Designing a helical minibinder against a response regulatory domain

How can a small protein cover an oily surface while also satisfying the charged and polar groups around it? The site considered here poses that problem, with methionines and leucines lying among acidic and basic side chains and loop backbone. The target is a response regulatory domain-containing protein from the bacterial candidate phyla. Every structure and binding effect described here is computed, and none is measured.

Target sequence: MSKILMIEDDIMLAQMYQRKLEENGLSVKLAYSGTEGLAEAQMEKPDLILLDIMMPKMNGFDVLKRLKENIILKEIPVIVLTALTQDSDREESKKLGAVDYLIKSDFTPGQIIDKIQKYLK

Starting binder sequence: MSDEEIRIKILKQIKKELKQILKNGFNNERSKIILIKLSAKTNNLMIEYFNPEFAKEYLKLLKKLKKKKSDSSFEKLIEFVDKRLEEIKKELQ

Structure prediction before any mutation:
């Protein structure tokens, strides 16, 4: 069973994705902050990370950078899932090592799951 | 938590955020950020937790609100949400 870590500060949205992903046979751990997300990534060693950029306190790009600077964690695919629509944010995430950039408003929950599964084996 | 309790929490959060924008006015950075995050998250929450007819009308009103950005467009969406919230509360009694 593939292990997903979702880093998302909105608890209700995070729990909705957890429920939907688990209904599709994935194991999901939630982290509600960048700091919690980095700690959980180290403990869980997930197969994929879903990362929101629009979080209070710790910038999601800083989280992405730290994940990709870690020798163990850098191999874990990171998909950015965010409300930010600017091309510059998409390019920054790509430069920092994200494998994909998904705008929350562009996809239904089922479409987001299809995108996630593309990066799981 | 039951599905009905989740729906109540979603509707209460939406109502709170819309009222915050209406109170503070639309034309400031805090209100713009709240609306961006609300719009993005509620698309998925409506599809996941609410019947298709309610979700469709909610999203239609939100789309009009984002275009008009008027007190009446906010008040209309708040009223729509409030009506559903009261219906769910009665069903739990």
């Amino acid at each position: 069973m593939s292990k997903i870590l979702m880093i998302e500060d909105d608890i209700m949205l995070a729990q909705m994705y957890q429920r939907k992903l688990e209904e599709n046979g994935l194991s999901v751990k939630l982290a509600y902050s960048g700091t919690e997300g980095l700690a959980e990534a180290q403990m869980e060693k997930p197969d994929l990370i879903l990362l929101d950029i629009m979080m209070p306190k710790m910038n999601g790009f800083d989280v992405l950078k730290r994940l990709k600077e870690n020798i163990i964690l850098k191999e874990i695919p990171v998909i950015v899932l965010t409300a930010l629509t600017q091309d510059s944010d998409r390019e920054e995430s790509k430069k920092l090592g994200a494998v994909d950039y998904l705008i929350k408003s562009d996809f239904t929950p089922g479409q987001i799951i299809d995108k996630i599964q593309k990066y799981l084996k | 938590m039951s599905d009905e309790e989740i729906r109540i929490k979603i509707l209460k959060q939406i109502k709170k955020e819309l009222k915050q924008i209406l109170k503070n006015g639309f034309n400031n950075e805090r209100s713009k950020i709240i609306l961006i995050k609300l719009s993005a998250k509620t698309n998925n929450l409506m599809i996941e937790y609410f019947n298709p007819e309610f979700a469709k009308e909610y999203l239609k009103l939100l789309k009009k609100l984002k275009k008009k950005k008027s007190d009446s467009s906010f008040e209309k969406l708040i009223e729509f949400v409030d009506k559903r919230l009261e219906e769910i509360k009665k069903e739990l009694q």

The binder meets the target mainly through its second helix, with some help from the first. Each variant is made from, and compared with, the best design so far, called the incumbent.

The first variant is I6Y+E48Y+Y49W. Binder Ile6 only grazes target Arg19, while Glu48 and Tyr49 rest on target Met16, with Glu48 also forming a salt bridge to target Lys20. Predicted binding is far weaker than that of the starting design. No reliable pose emerges; the larger rings may crowd the interface, but no single mutation can be blamed.

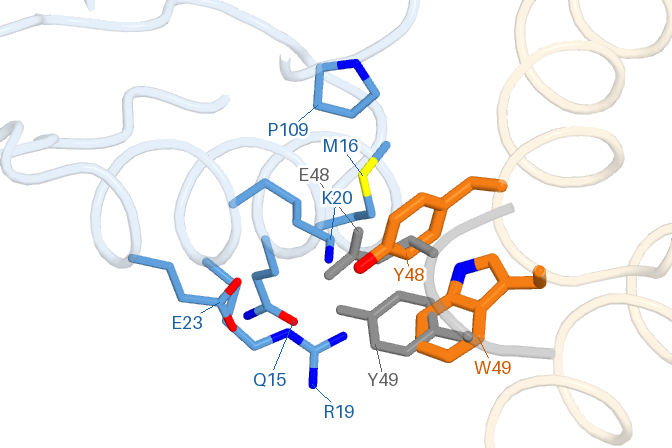
E48Y+Y49W near target Met16, Arg19 and Lys20, with old side chains in gray, new ones in orange and target residues in blue. The close-ups each come from a single predicted structure, whose polar contacts are dashed; a bond that most other predictions lack is treated as absent in the text.

N43H replaces an asparagine in the second helix that makes only glancing contact with target Lys104, Ser105 and Phe107. With it, the modelled association improves greatly, and this variant becomes the incumbent. His43 lies against target Ser105 and hydrogen bonds to its backbone, and binder Leu45 now reaches target Met12. The imidazole probably suits this spot because it offers both a flat packing face and a polar nitrogen.

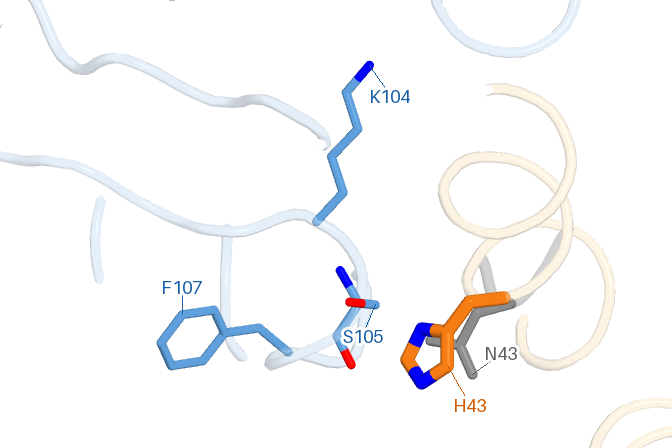
N43H beside target Lys104, Ser105 and Phe107.

D3Y+A40E alters binder Asp3, which pairs with target Arg19, and Ala40, which sits against target Ala83 and Lys104. With both included, the binder is expected to underperform the incumbent badly. The complex cannot be modelled with confidence. Losing the ion pair and pushing a carboxylate into the space of a methyl group are both plausible causes.

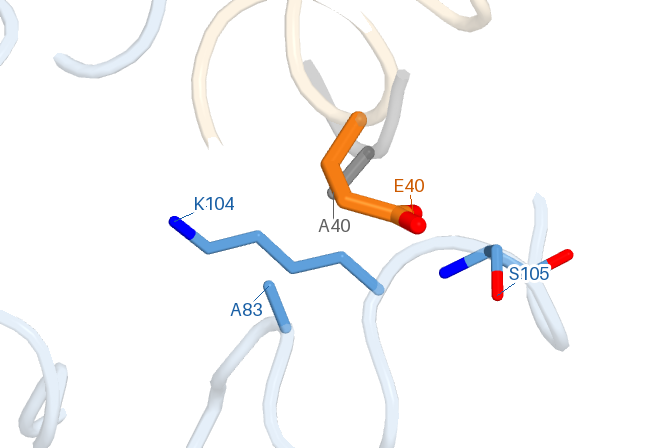
A40E beside target Ala83, Lys104 and Ser105.

In Q13A+E48Q+Y49I, binder Gln13 starts out against target Met12, Glu48 against target Met16 and Lys20, and Tyr49 against Met16. Incorporating these mutations is predicted to reduce affinity sharply. No dependable pose is found, perhaps because the variant gives up the salt bridge to Lys20 while also shortening side chains that cover the methionines.

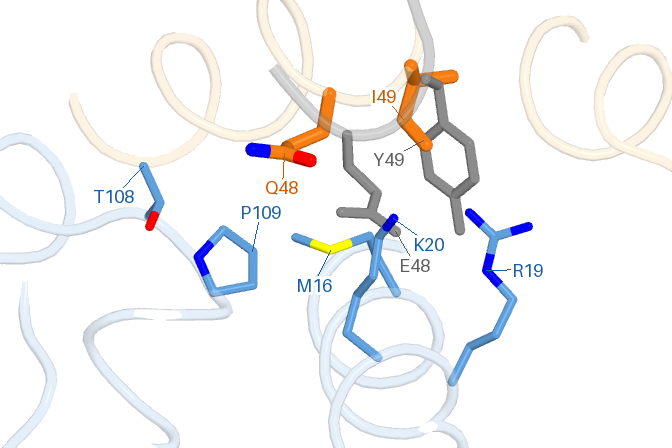
E48Q+Y49I near target Met16, Arg19 and Lys20.

I33M+N44W+L45V lies wholly within the second helix. Binder Ile33 touches target Met54, Asn44 hydrogen bonds to target Tyr17 and the Lys104 backbone, and Leu45 covers target Met12, Leu13 and Met16. The computed outcome is a large loss. Met33 still meets Met54, and Trp44 keeps a bond to Tyr17 while spreading over Leu13 and Met16, but the backbone bond disappears and Val45 scarcely reaches Met16. The added bulk at position 44 apparently cannot make up for what is surrendered.

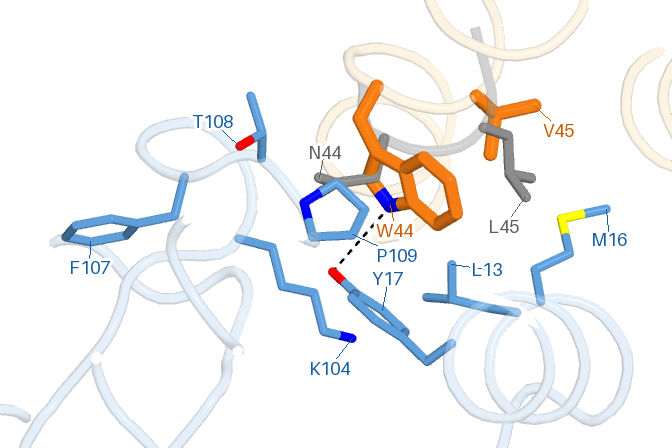
N44W+L45V among target Leu13, Met16, Tyr17, Lys104 and Pro109.

I6Q+A40I+H43T changes the binder's lightly engaged Ile6, the alanine facing target Ala83 and Lys104, and the histidine bonded to target Ser105. When these are introduced, predicted binding declines steeply. The pose becomes uncertain. A branched isoleucine may be too large for position 40, and threonine may be too short to stand in for histidine.

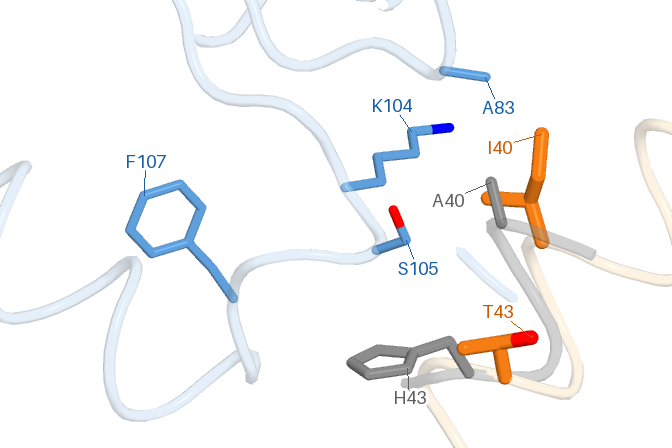
A40I+H43T beside target Ala83, Lys104, Ser105 and Phe107.

K41S removes a binder lysine that forms a salt bridge with target Asp10 and leans on target Leu13. Its computed binding is much weaker than the incumbent's. No trustworthy pose remains, which suggests that this version of the binder depends on the lysine's charge or reach.

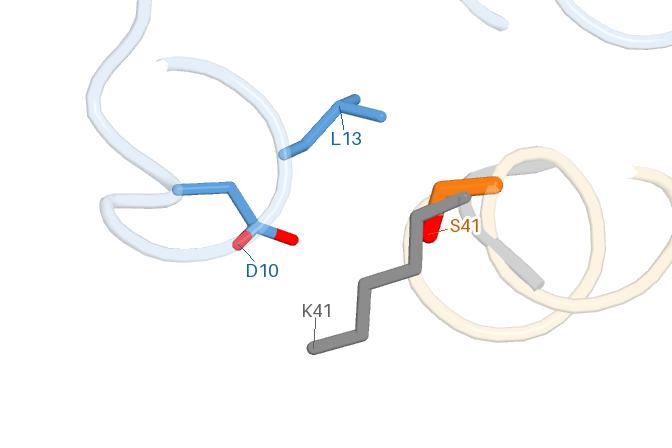
K41S beside target Asp10 and Leu13.

K37P acts one helical turn away, where binder Lys37 pairs with target Asp9, lies along target Met54 and hydrogen bonds to the Met54 backbone. The modelled association deteriorates severely. Pro37 still touches Met54, but both polar interactions vanish, and binder Ile33 and Leu45 lose their contacts with Met54 and Met12, respectively. Proline may also strain the helix, since it has no backbone NH to donate.

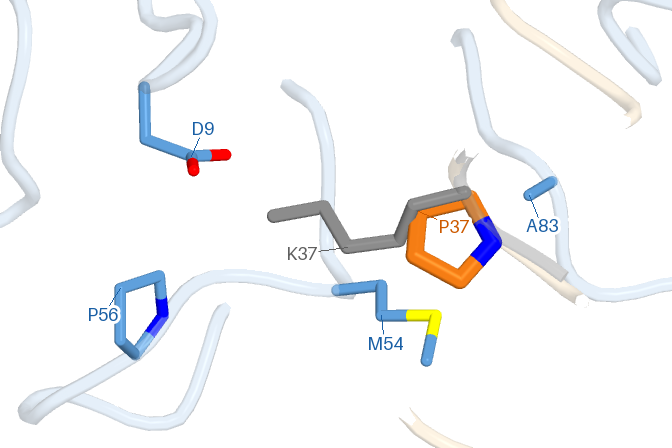
K37P near target Asp9, Met54, Pro56 and Ala83.

K37L gives the same position, with its links to target Asp9 and Met54, a residue that is comfortable in helices. This binder is expected to fall far short of the incumbent. Leu37 packs against Met54 without either polar bond, and binder Ile33 again leaves Met54. Helix strain is therefore unlikely to be the whole explanation for proline: what both replacements lack is the lysine's ammonium group.

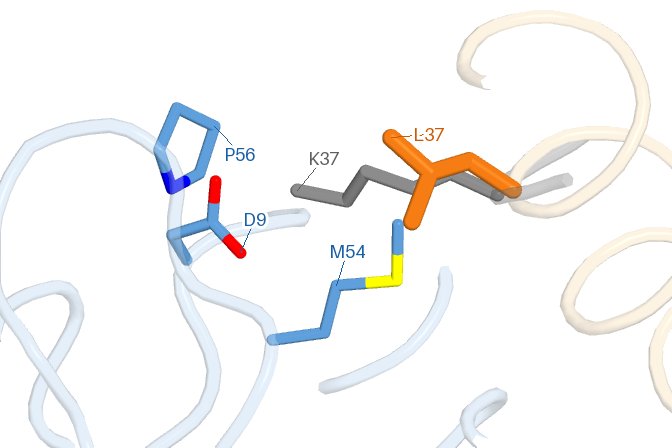
K37L near target Asp9, Met54 and Pro56.

K37L+Y49S combines that substitution with a change to the binder tyrosine resting on target Met16. The pair is predicted to cut affinity drastically. Unlike K37L alone, it yields no confident pose, a hint that Tyr49 helps to seat the helix.

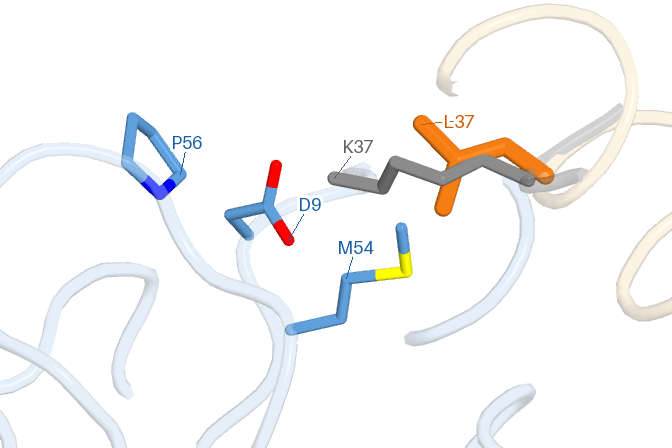
K37L near target Asp9, Met54 and Pro56, with the variant laid onto the earlier design's pose.

I10V+K37F+Y49E alters binder Ile10, which touches target Met12, along with Lys37 at target Asp9 and Met54 and Tyr49 at target Met16. Against the incumbent, the computed result is a heavy loss. The binder cannot be placed reliably. Phenylalanine cannot pair with Asp9, and glutamate is a poor cover for methionine, although their separate costs are unknown.

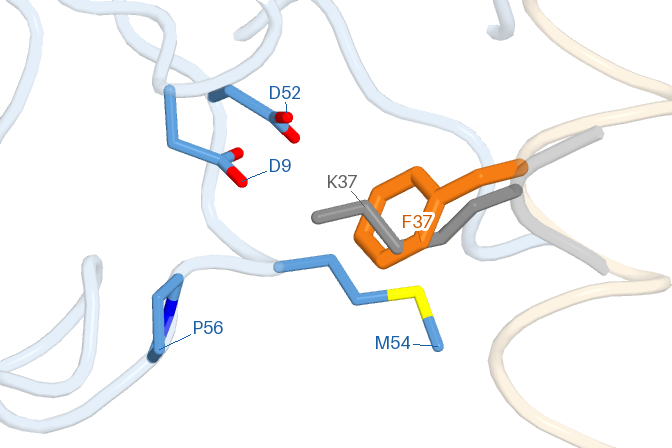
K37F near target Asp9, Asp52, Met54 and Pro56, with the variant laid onto the earlier design's pose.

I36L moves the branch point of a binder side chain that lies against target Met54. When it is introduced, predicted binding holds about steady. Leu36 keeps Met54 and adds target Ala83, while binder Ile10 and Leu45 slip off target Met12. The position seems to accept either aliphatic shape, and the incumbent keeps its isoleucine.

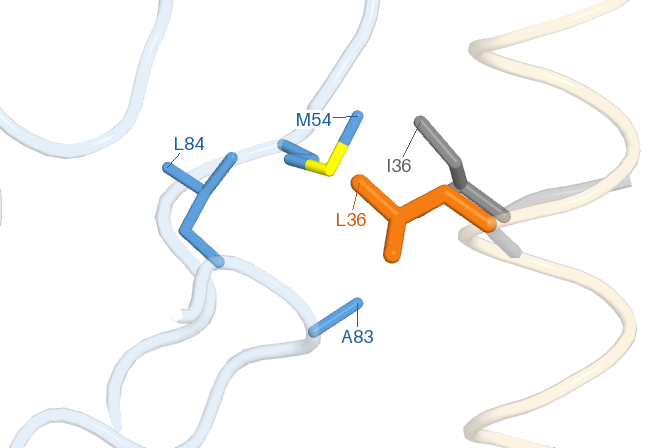
I36L beside target Met54, Ala83 and Leu84.

A40L+H43N enlarges the binder residue facing target Ala83 and Lys104 and returns the histidine at target Ser105 to asparagine. Modelled binding is far weaker than the incumbent's. The pose shifts, with Leu40 against Lys104 and Ser105 and Asn43 without a lasting partner. Binder Asp3 also loses target Arg19, and Ile36 and Lys37 no longer pack against target Met54. Leucine may be levering the helix aside, but undoing N43H could itself account for much of the loss.

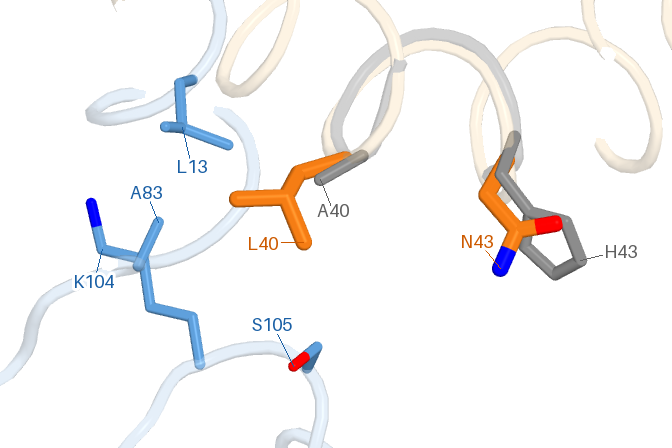
A40L+H43N near target Leu13, Ala83, Lys104 and Ser105, with the old binder laid onto the new pose.

E48L replaces the binder glutamate that lies on target Met16 and pairs with target Lys20, but also sits near the like charge of target Glu23. The association is predicted to worsen greatly. No convincing pose is obtained, so removing the repulsion and adding an aliphatic group apparently does not repay the lost salt bridge.

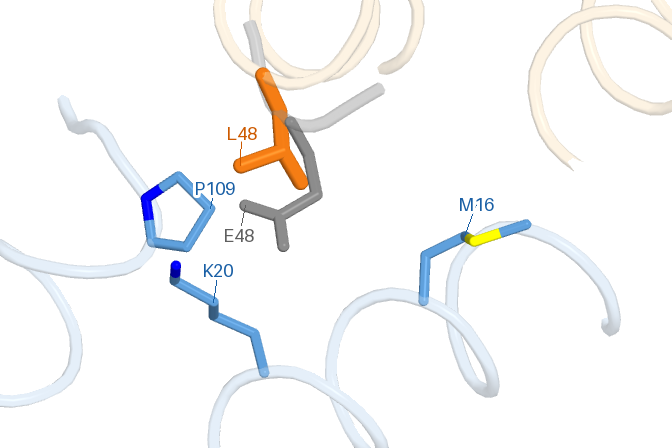
E48L near target Met16, Lys20 and Pro109.

A40G+E48F changes that same glutamate, at target Met16 and Lys20, and removes the binder methyl group facing target Ala83 and Lys104. With both included, the binder is expected to outbind the incumbent, and it takes over that role. Phe48 spreads across target Met16, Arg19 and Lys20, while Gly40 hardly touches its neighbours. Binder Ile36 gains target Ala83 and Asn44 gains a bond to the target Phe107 backbone, although Leu45 loses Met12 and Ile47 loses Pro109. Glycine may let the helix settle closer, and a ring suits the long side chains around position 48. Neither mutation is tested alone, however, and tyrosine at 48 was part of a much poorer variant, so an aromatic ring is no guarantee.

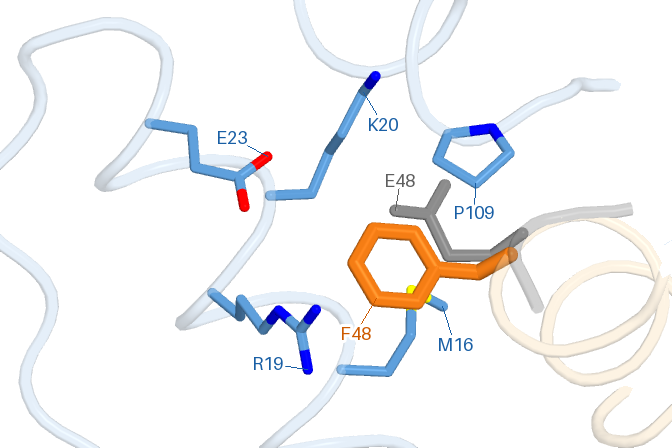
E48F near target Met16, Arg19, Lys20 and Glu23.

Q13R adds a positive charge to the first helix, where binder Gln13 touches target Met12. Incorporating it is predicted to reduce affinity. Arg13 keeps Met12 and pairs with target Asp10, but binder Lys41 moves from Asp10 to target Glu8, Asp9 and Asp52, and Lys37 loses its bonds to Asp9 and the Met54 backbone. In this setting, the new salt bridge seems to come at the expense of a better arrangement.

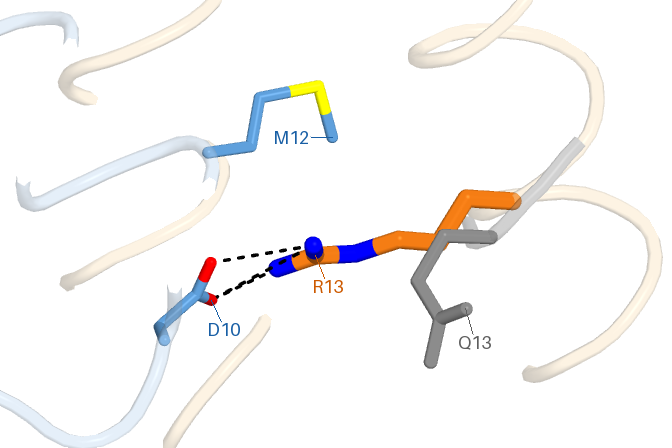
Q13R beside target Asp10 and Met12.

K41S now recurs in the incumbent carrying Gly40 and Phe48, where binder Lys41 still pairs with target Asp10. The computed outcome is essentially a wash, and the lysine stays. Ser41 hydrogen bonds to Asp10 and touches target Leu13, while binder Ile6 gains target Met12 and Ile33 loses target Met54. Since the same mutation was so costly earlier, the need for lysine appears to depend on the rest of the interface.

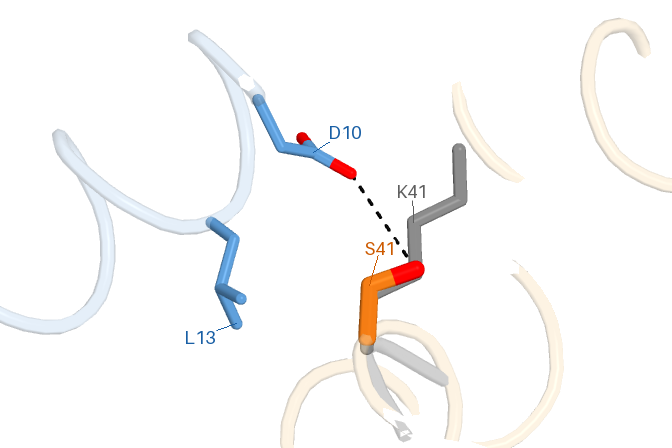
K41S in the newer background, beside target Asp10 and Leu13.

L45D puts an acid in place of the binder leucine covering target Leu13 and Met16. When it is introduced, predicted binding drops sharply. No credible pose survives, probably because a carboxylate would have to shed water against a nonpolar surface that offers nothing in return.

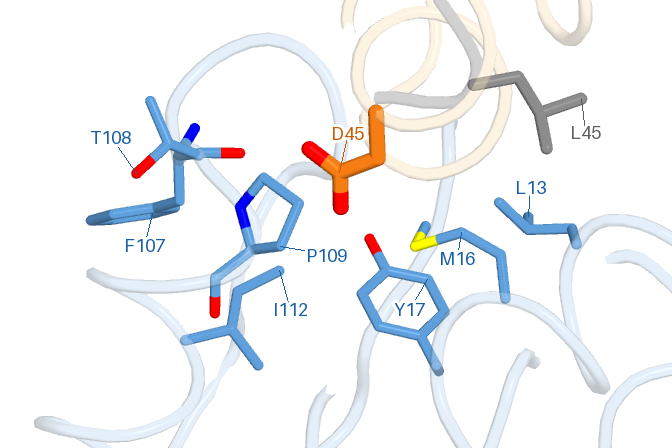
L45D near target Leu13, Met16 and Tyr17, with the variant laid onto the earlier design's pose.

Q13R+N44Q+L59I spans three helices. Binder Gln13 touches target Met12, Asn44 hydrogen bonds to target Tyr17 and the backbone of Lys104 and Phe107, and Leu59 has no stable contact with the target. Predicted binding is stronger than the incumbent's, and the variant replaces it. Gln44 preserves those bonds while also packing against target Leu13 and Tyr17, and binder His43 gains a bond to the Phe107 backbone. Arg13 pairs with target Asp10, this time leaving the salt bridges of Lys37 and Lys41 intact, and Ile59 stays out of contact. Glutamine's extra methylene is an attractive explanation, since Q13R alone was unfavorable, but its contribution is not isolated.

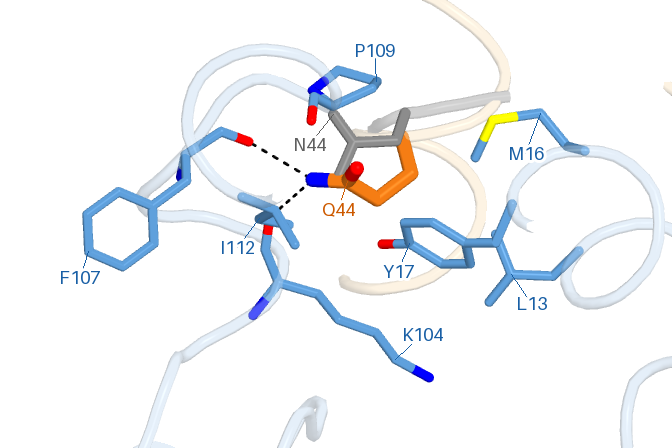
N44Q among target Leu13, Tyr17, Lys104, Phe107 and Pro109.

The best design overall thus carries Q13R+A40G+N43H+N44Q+E48F+L59I. It has a confidently modelled interface and is predicted to bind far better than the starting design.

Final binder sequence: MSDEEIRIKILKRIKKELKQILKNGFNNERSKIILIKLSGKTHQLMIFYFNPEFAKEYIKLLKKLKKKKSDSSFEKLIEFVDKRLEEIKKELQ

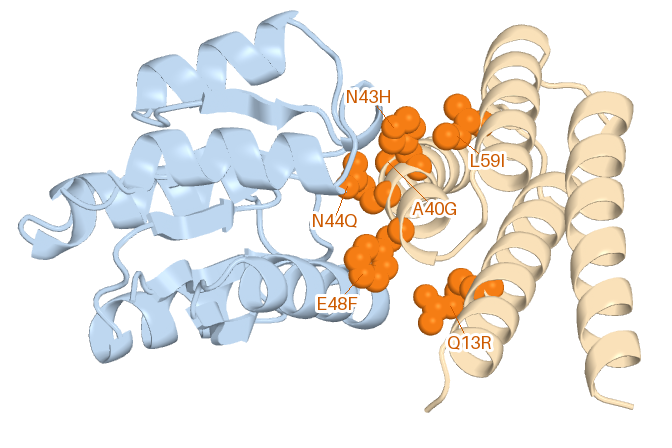
The final complex, with the target in pale blue, the binder in pale orange and side chains that differ from the start as orange spheres.

The predictions favor a second helix that matches each part of this site in turn. Toward the target's acidic loop, they favor lysine at binder position 37, serving Asp9 and the Met54 backbone, with isoleucine or leucine at 36. Lysine at 41 pairs with target Asp10, and serine matches it only in the later background. Toward target residues 104 to 107, they favor histidine at 43 and an amide at 44 that can bond to both the backbone and target Tyr17. Over target Met16 and its neighbours, they favor leucine at 45, tyrosine at 49 and phenylalanine at 48, the last supported only together with glycine at 40. Uncharged replacements at 37, an acid at 45 and a lone leucine substitution at 48 are best avoided. So, on the evidence of combined mutations, is anything larger than alanine at 40, and added positive charge near target Asp10 appears acceptable only where the existing lysine pairings survive.